Side-chain changes in a minibinder against a DinB-like protein

The surface that the binder covers on its target, a DinB-like domain-containing protein from Deinococci, consists of helices rich in histidine and aromatic residues, bordered by loops. The 68-residue binder lies across it mainly through its third helix. All structures here are models, and every reported gain or loss in binding is predicted rather than measured.

Target sequence: MSETQHWLDGIVDILREALEGGEPGQGTAFVENTGADGVRYGLLPTLARLSAAQASQEVYGTSVAGHARHTAFHLEVLIRWDRDGERGPFDWKGSFLPMQTSEEEWPAVQQRLRDAYEAVVAFEASQRSQAPNGDLSGSFAGAAAHAAYHLGAIRQLIKVVA

Starting binder sequence: SRDELAELFRQFMRAETPEEFRQVLERAQELEQKVEQAVANGEIDDFRGGTMLSIIWAMIWVALIRSS

In silico complex, binder last:
Amino acid sequence: MSETQHWLDGIVDILREALEGGEPGQGTAFVENTGADGVRYGLLPTLARLSAAQASQEVYGTSVAGHARHTAFHLEVLIRWDRDGERGPFDWKGSFLPMQTSEEEWPAVQQRLRDAYEAVVAFEASQRSQAPNGDLSGSFAGAAAHAAYHLGAIRQLIKVVA
Amino acid sequence: SRDELAELFRQFMRAETPEEFRQVLERAQELEQKVEQAVANGEIDDFRGGTMLSIIWAMIWVALIRSS
Repeated sequence: MSETQHWLDGIVDILREALEGGEPGQGTAFVENTGADGVRYGLLPTLARLSAAQASQEVYGTSVAGHARHTAFHLEVLIRWDRDGERGPFDWKGSFLPMQTSEEEWPAVQQRLRDAYEAVVAFEASQRSQAPNGDLSGSFAGAAAHAAYHLGAIRQLIKVVA
Repeated sequence: SRDELAELFRQFMRAETPEEFRQVLERAQELEQKVEQAVANGEIDDFRGGTMLSIIWAMIWVALIRSS
């Protein structure tokens, strides 16, 4: 089996850490993933602990909900770009909007993010038999880095909206 | 632009004081303009540019929080 397919799966494992956190009781390579009490610190479990009111609080014109929407959008654009051949322009600024969410909508925002994340994982799996190229592997590495970065931003926002 | 983003990111990761975050904020806003222009000029495609801009925007927002 190709060695390039093996490490490409490693890139997606970093994305998984960023989105879901690590397994309870296991270390992680990238994201501090659990506290002493087993609380997972990935993006999805972090969002699940927030109310819509907390996610809607704006600080300097942004909110947790905005970052969650944007993170989902970036993952969707990976699919639209690399799988579907769309070339934009994409509405990157608009992807954060709306900055508010209702208690009814908030679970759907989180589900959108999960759906986009799972689509990227499935797409990577579908590409394992192909010879990897720099553009595609760059897109997956970019997804992992971008998701981890927005997790960090959300962690900072949580400190001031709590 | 790539070298500038890497430098800014290292500065952001090392910043601890409000003044250091104010410096990050200023540089991030300058780089935002440069990346926007590079996309407009076709030097960077929309996906790469959008990824770079979204990282820059996140640094701006964190720096605003941390510099207060």

Each step makes one change to the running best, initially the starting binder, and is compared with it.

The first step is D45F, at a binder loop aspartate that rests against target W81. The predicted effect is neutral. Phenylalanine also lies on W81, and binder D46 picks up target F90, but the aromatic ring brings no evident advantage. D45 stays.

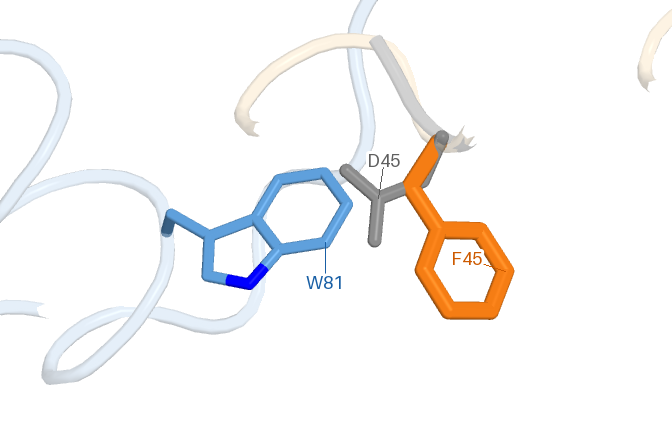
D45F beside target W81, with the old side chain gray, the new one orange and target residues blue. Here and below, any dashes link polar atoms that lie close in one sampled model; some don't hold up in repeat predictions, and the text doesn't count them.

F47L alters a third-helix phenylalanine nestled among target H74, V77, L78, W81 and W92. The change is computed to be unfavorable. Leucine touches only the tryptophans, and a new hydrogen bond from binder S68 to target Y60 does not compensate. The pocket probably needs the reach of the ring, so F47 remains.

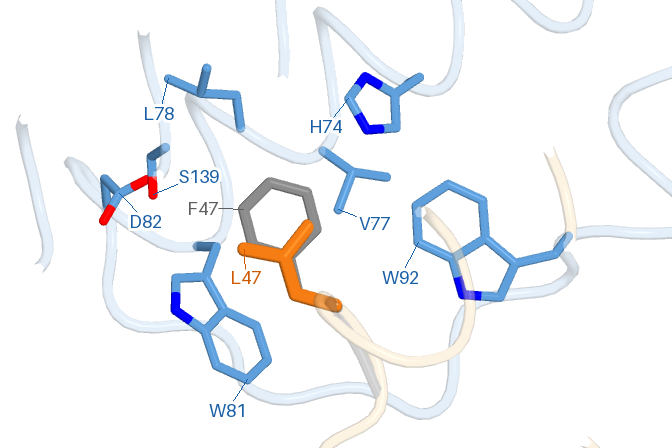
F47L among target H74, V77, L78, W81 and W92.

W61Q replaces a tryptophan further along that helix, which contacts target T62, H67 and F96 and hydrogen-bonds to the backbone of target Y60. This is expected to enhance affinity greatly. Glutamine bonds instead to the backbone of target V59 and lies against H67 and L157. A slimmer, flexible polar side chain seems to suit this partly polar corner better than a rigid indole. The variant becomes the running best.

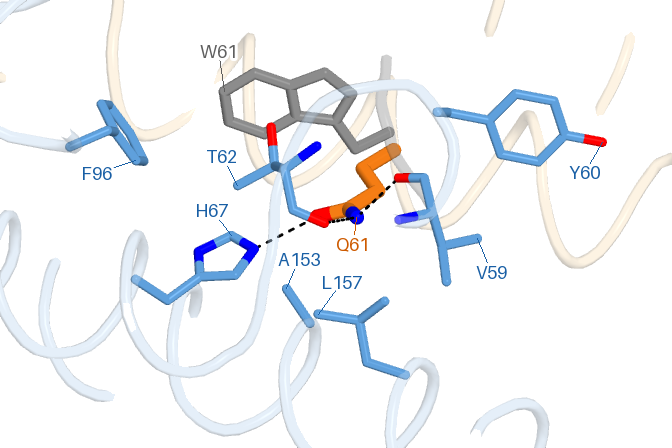
W61Q with target V59, Y60, T62, H67, F96 and L157.

In A58W, the residue changed is a third-helix alanine facing target Y149 and H150. The variant scores far below the running best. Tryptophan reaches target H67, Y149 and A153, but binder Q61 loses target V59 and L157, and binder M59 leaves Y149. The bulk likely pushes its neighbors out of place, and alanine is retained.

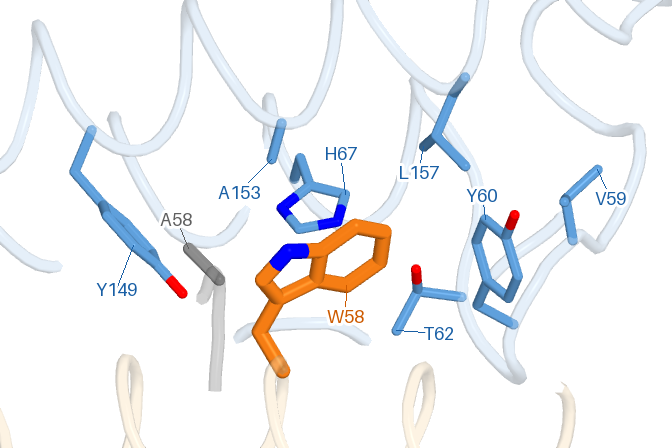
A58W with target H67, Y149, A153 and L157.

V62A shortens a binder valine that sits against target A153 and Q156. The predicted effect is negative. Alanine makes no lasting contact, while binder A58 and M59 lose target Y149 and binder I65 loses Q156. The valine, which is kept, apparently helps seat this stretch of helix.

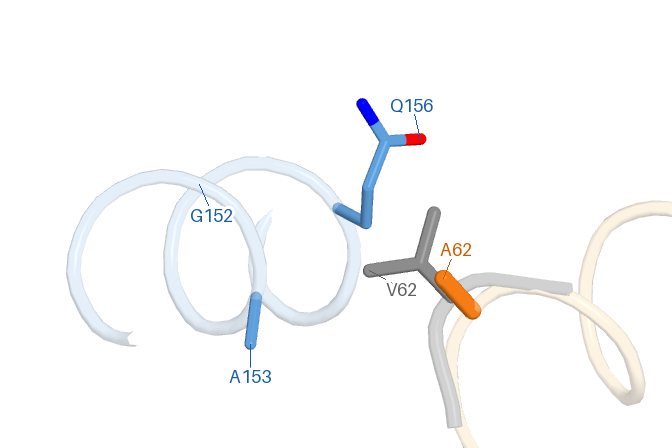
V62A near target G152, A153 and Q156.

F9Y adds a hydroxyl to a first-helix phenylalanine that leans on target Y149. It is expected to reduce affinity. The ring still meets Y149, but binder M59 no longer does. The hydroxyl may disturb local packing without finding a partner on the target, and F9 stays.

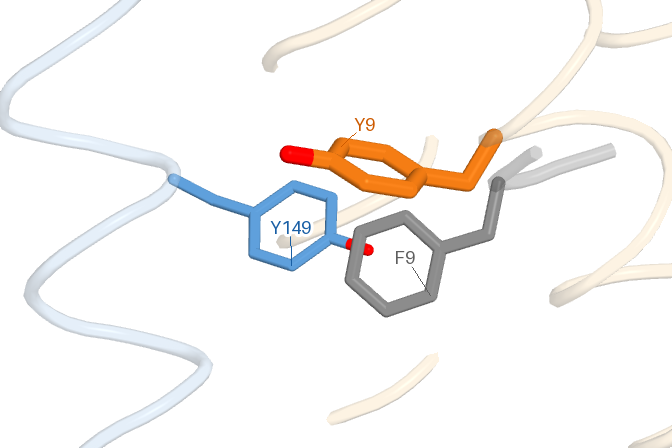
F9Y next to target Y149.

S54H concerns a mid-helix binder serine that hydrogen-bonds to target H70 and touches both H70 and H146. The change is computed to be strongly unfavorable. The binder can no longer be placed with confidence, so its contacts are unknown. Crowding against the target histidines is a plausible cause, and the change is discarded.

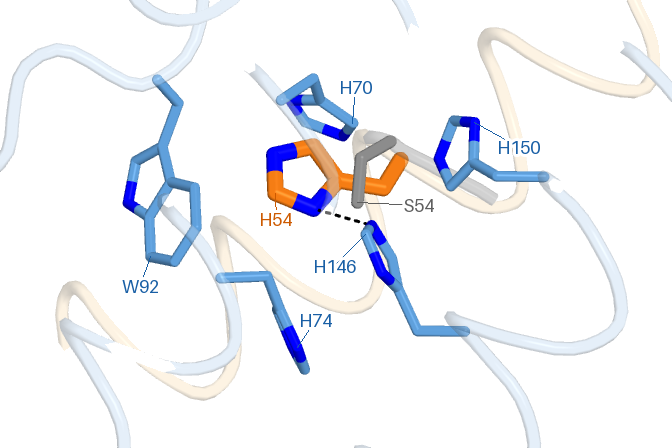
S54H with target H70, H74, H146 and H150.

F12Y modifies another first-helix phenylalanine in contact with target Y149. This variant scores above the running best and replaces it. Tyrosine keeps the same contact and forms no new hydrogen bond to the target, so the contacts leave the gain unexplained.

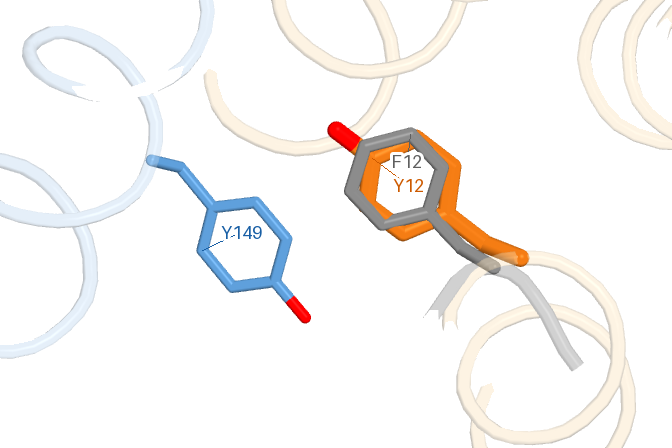
F12Y next to target Y149.

Q61E puts a charge on the binder glutamine, which now hydrogen-bonds to target T62, H67 and the V59 backbone and contacts H67, A153 and L157. Predicted affinity is essentially unchanged. Glutamate keeps only the T62 bond and the L157 contact, while binder I55 gains target A145. The shared size and polarity of the two residues may matter more than their exact bonds. Q61 is carried forward.

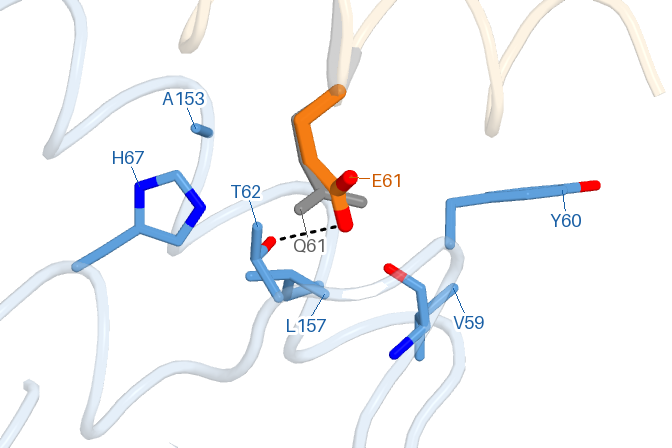
Q61E with target V59, T62, H67, A153 and L157.

A58Y returns to the binder alanine against target Y149 and H150. The predicted effect is strongly negative. Tyrosine contacts target H67, Y149 and A153, and binder S54 gains a hydrogen bond to H146. However, binder Y12 and M59 come away from Y149, and binder I55 from H146. Again a large ring seems to unseat the helix, so alanine remains.

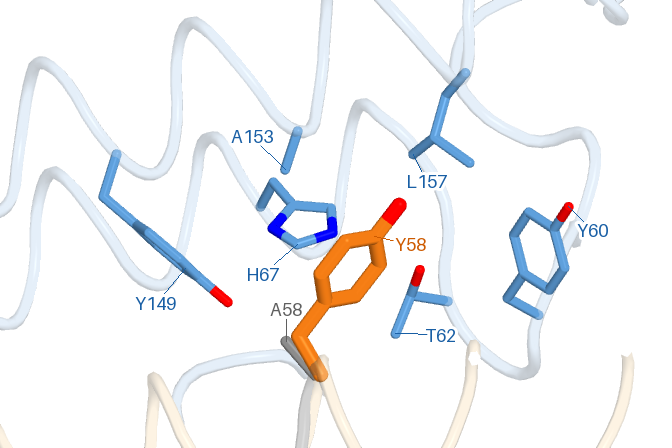
A58Y with target H67, Y149 and A153, the old binder overlaid on the new pose.

F47I exchanges the binder phenylalanine enclosed by target H74, V77, L78, W81, W92 and S139. The variant scores below the running best and is dropped. Isoleucine holds on to V77 and the tryptophans but misses H74, L78 and S139. Like leucine, it appears too short to fill the pocket.

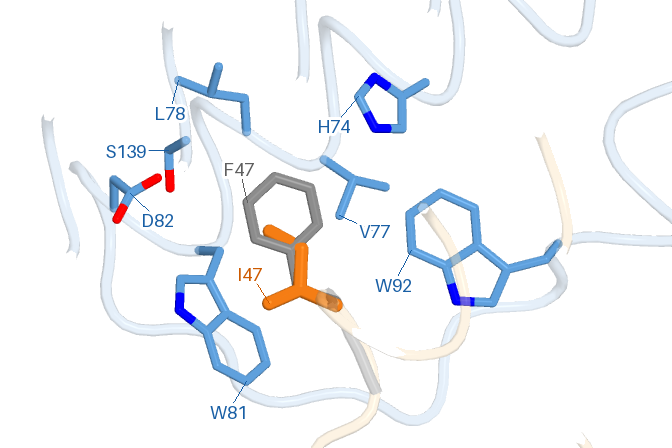
F47I among target H74, V77, L78, W81, W92 and S139.

E36D shortens a glutamate in the binder's second helix that only grazes target K93. The change is computed to be neutral. Aspartate has no persistent contact, although binder S54 gains a hydrogen bond to target H146. E36 is left in place.

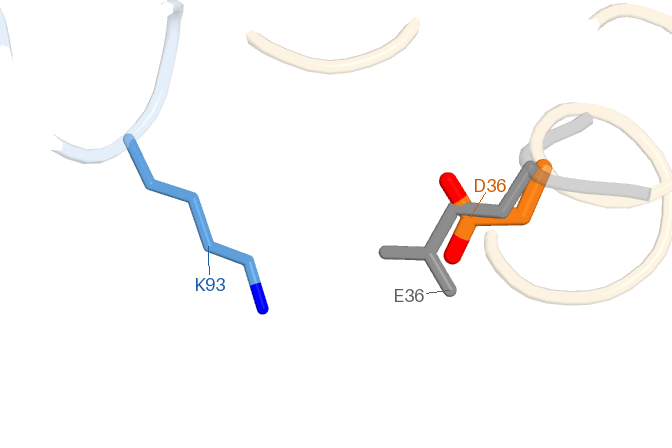
E36D near target K93.

E36Q removes the charge from that same glutamate at the fringe of target K93. The variant scores about level with the running best and is not adopted. Glutamine also finds no stable partner, suggesting that attraction to the lysine contributes little.

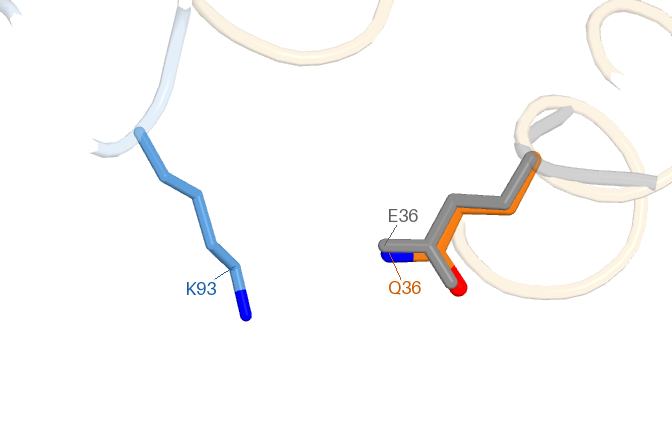
E36Q near target K93.

A58T puts a small branched residue in place of the binder alanine that meets target Y149 and H150. It is expected to reduce affinity sharply. Threonine touches target H67, Y149 and A153, and new hydrogen bonds link binder S54 to H146 and the binder I55 backbone to Y149. Yet I55 loses H146, binder Q61 loses its bond to target V59, and binder I65 loses Q156. Every larger residue tried here trades H150 for H67 and A153, suggesting little room beyond a methyl group. A58 stays.

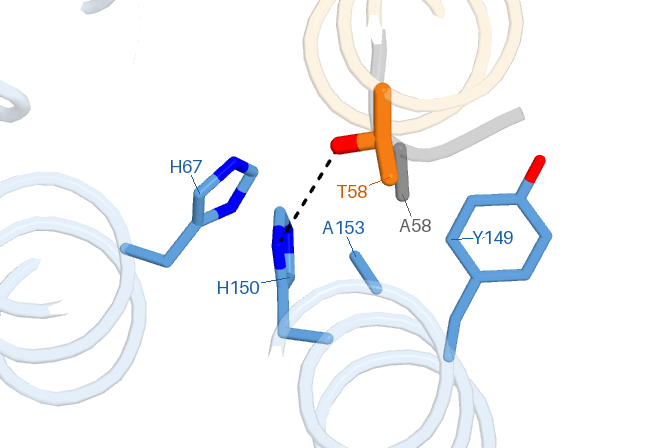
A58T with target H67, Y149, H150 and A153.

D46I changes the aspartate at the start of the binder's third helix. This residue touches target P89, hydrogen-bonds to the F90 backbone, and bonds to W92 through both side chain and backbone. The outcome is computed to be highly unfavorable. No reliable bound arrangement emerges, probably because isoleucine cannot supply the side-chain hydrogen bonds that secure this target loop. D46 is retained.

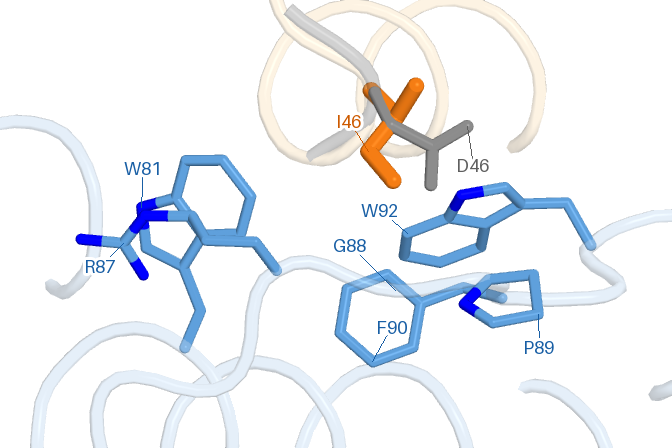
D46I with target P89, F90 and W92.

S54Q lengthens the binder serine, which here touches and hydrogen-bonds to target H70 and bonds through its backbone to H150. The variant scores far below the running best and is set aside. As with histidine, the model cannot settle on a placement. Glutamine can also hydrogen-bond, so size is the likelier obstacle.

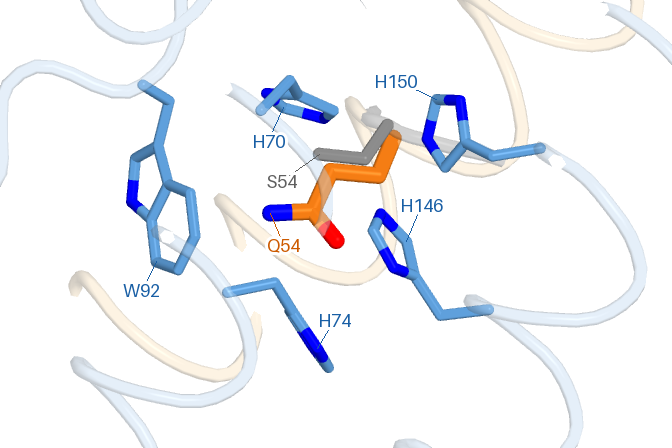
S54Q with target H70, H74, H146 and H150.

T51S removes a methyl group from a third-helix threonine that both hydrogen-bonds to and packs against target H74. The predicted effect is large and negative. Serine preserves the bond but loses the packing, and binder I55 slips off target H146. The methyl evidently supplies a fit that the hydroxyl alone cannot, and threonine is kept.

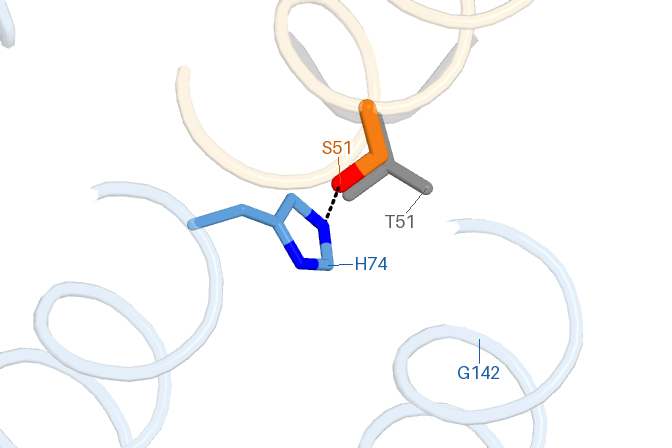
T51S with target H74 and G142.

S54G removes the side chain of the binder serine that bonds to target H70 and, through its backbone, to H150. The change is computed to be favorable and is adopted. Glycine gives up H70 but keeps the backbone bond, and binder W57 now lies against H70. Together with the histidine and glutamine results, this suggests that close approach is worth more here than the serine hydroxyl.

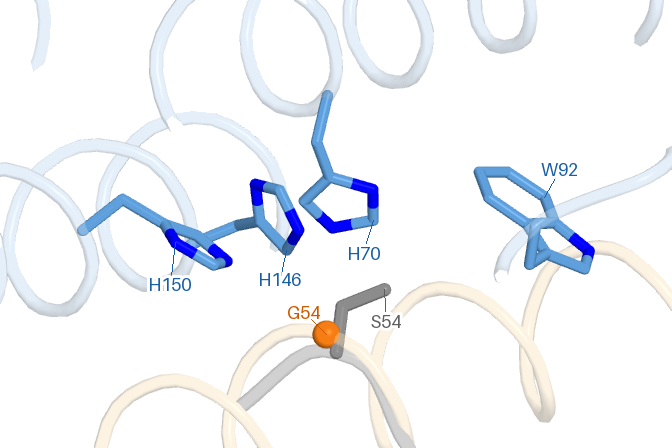
S54G with target H70, W92, H146 and H150.

The best design overall carries F12Y, S54G and W61Q. It scores far above the starting binder, and its interface is predicted with confidence.

Final binder sequence: SRDELAELFRQYMRAETPEEFRQVLERAQELEQKVEQAVANGEIDDFRGGTMLGIIWAMIQVALIRSS

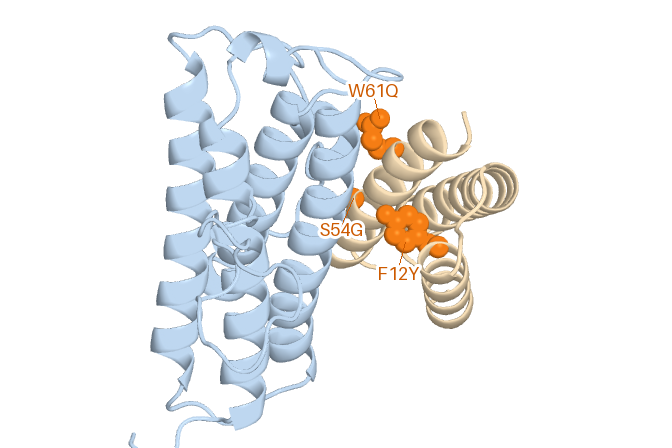
The whole final complex, with the target pale blue, the binder pale orange and side chains that differ from the start as orange spheres.

Against this target, the predictions favor a helix that is anchored at both ends and has small residues in its closely fitting middle. At one end, binder position 46 needs a hydrogen-bonding side chain such as aspartate for target F90 and W92. Position 47 prefers phenylalanine to leucine or isoleucine in the pocket beside target W81, and position 51 needs both the methyl and the hydroxyl of threonine at target H74. In the middle, glycine at binder 54 and alanine at 58 fare best, and larger side chains should be avoided even when they add contacts.

At the other end, the predictions favor glutamine or glutamate over tryptophan at binder 61, near target T62 and L157, and valine over alanine at 62, against target A153 and Q156. Beside target Y149, the binder's first helix does best with phenylalanine at 9 and tyrosine at 12, while positions 36 and 45 appear indifferent to the changes tried. Binder I55, W57, L64 and I65 also line the modelled interface, but their preferences remain untested.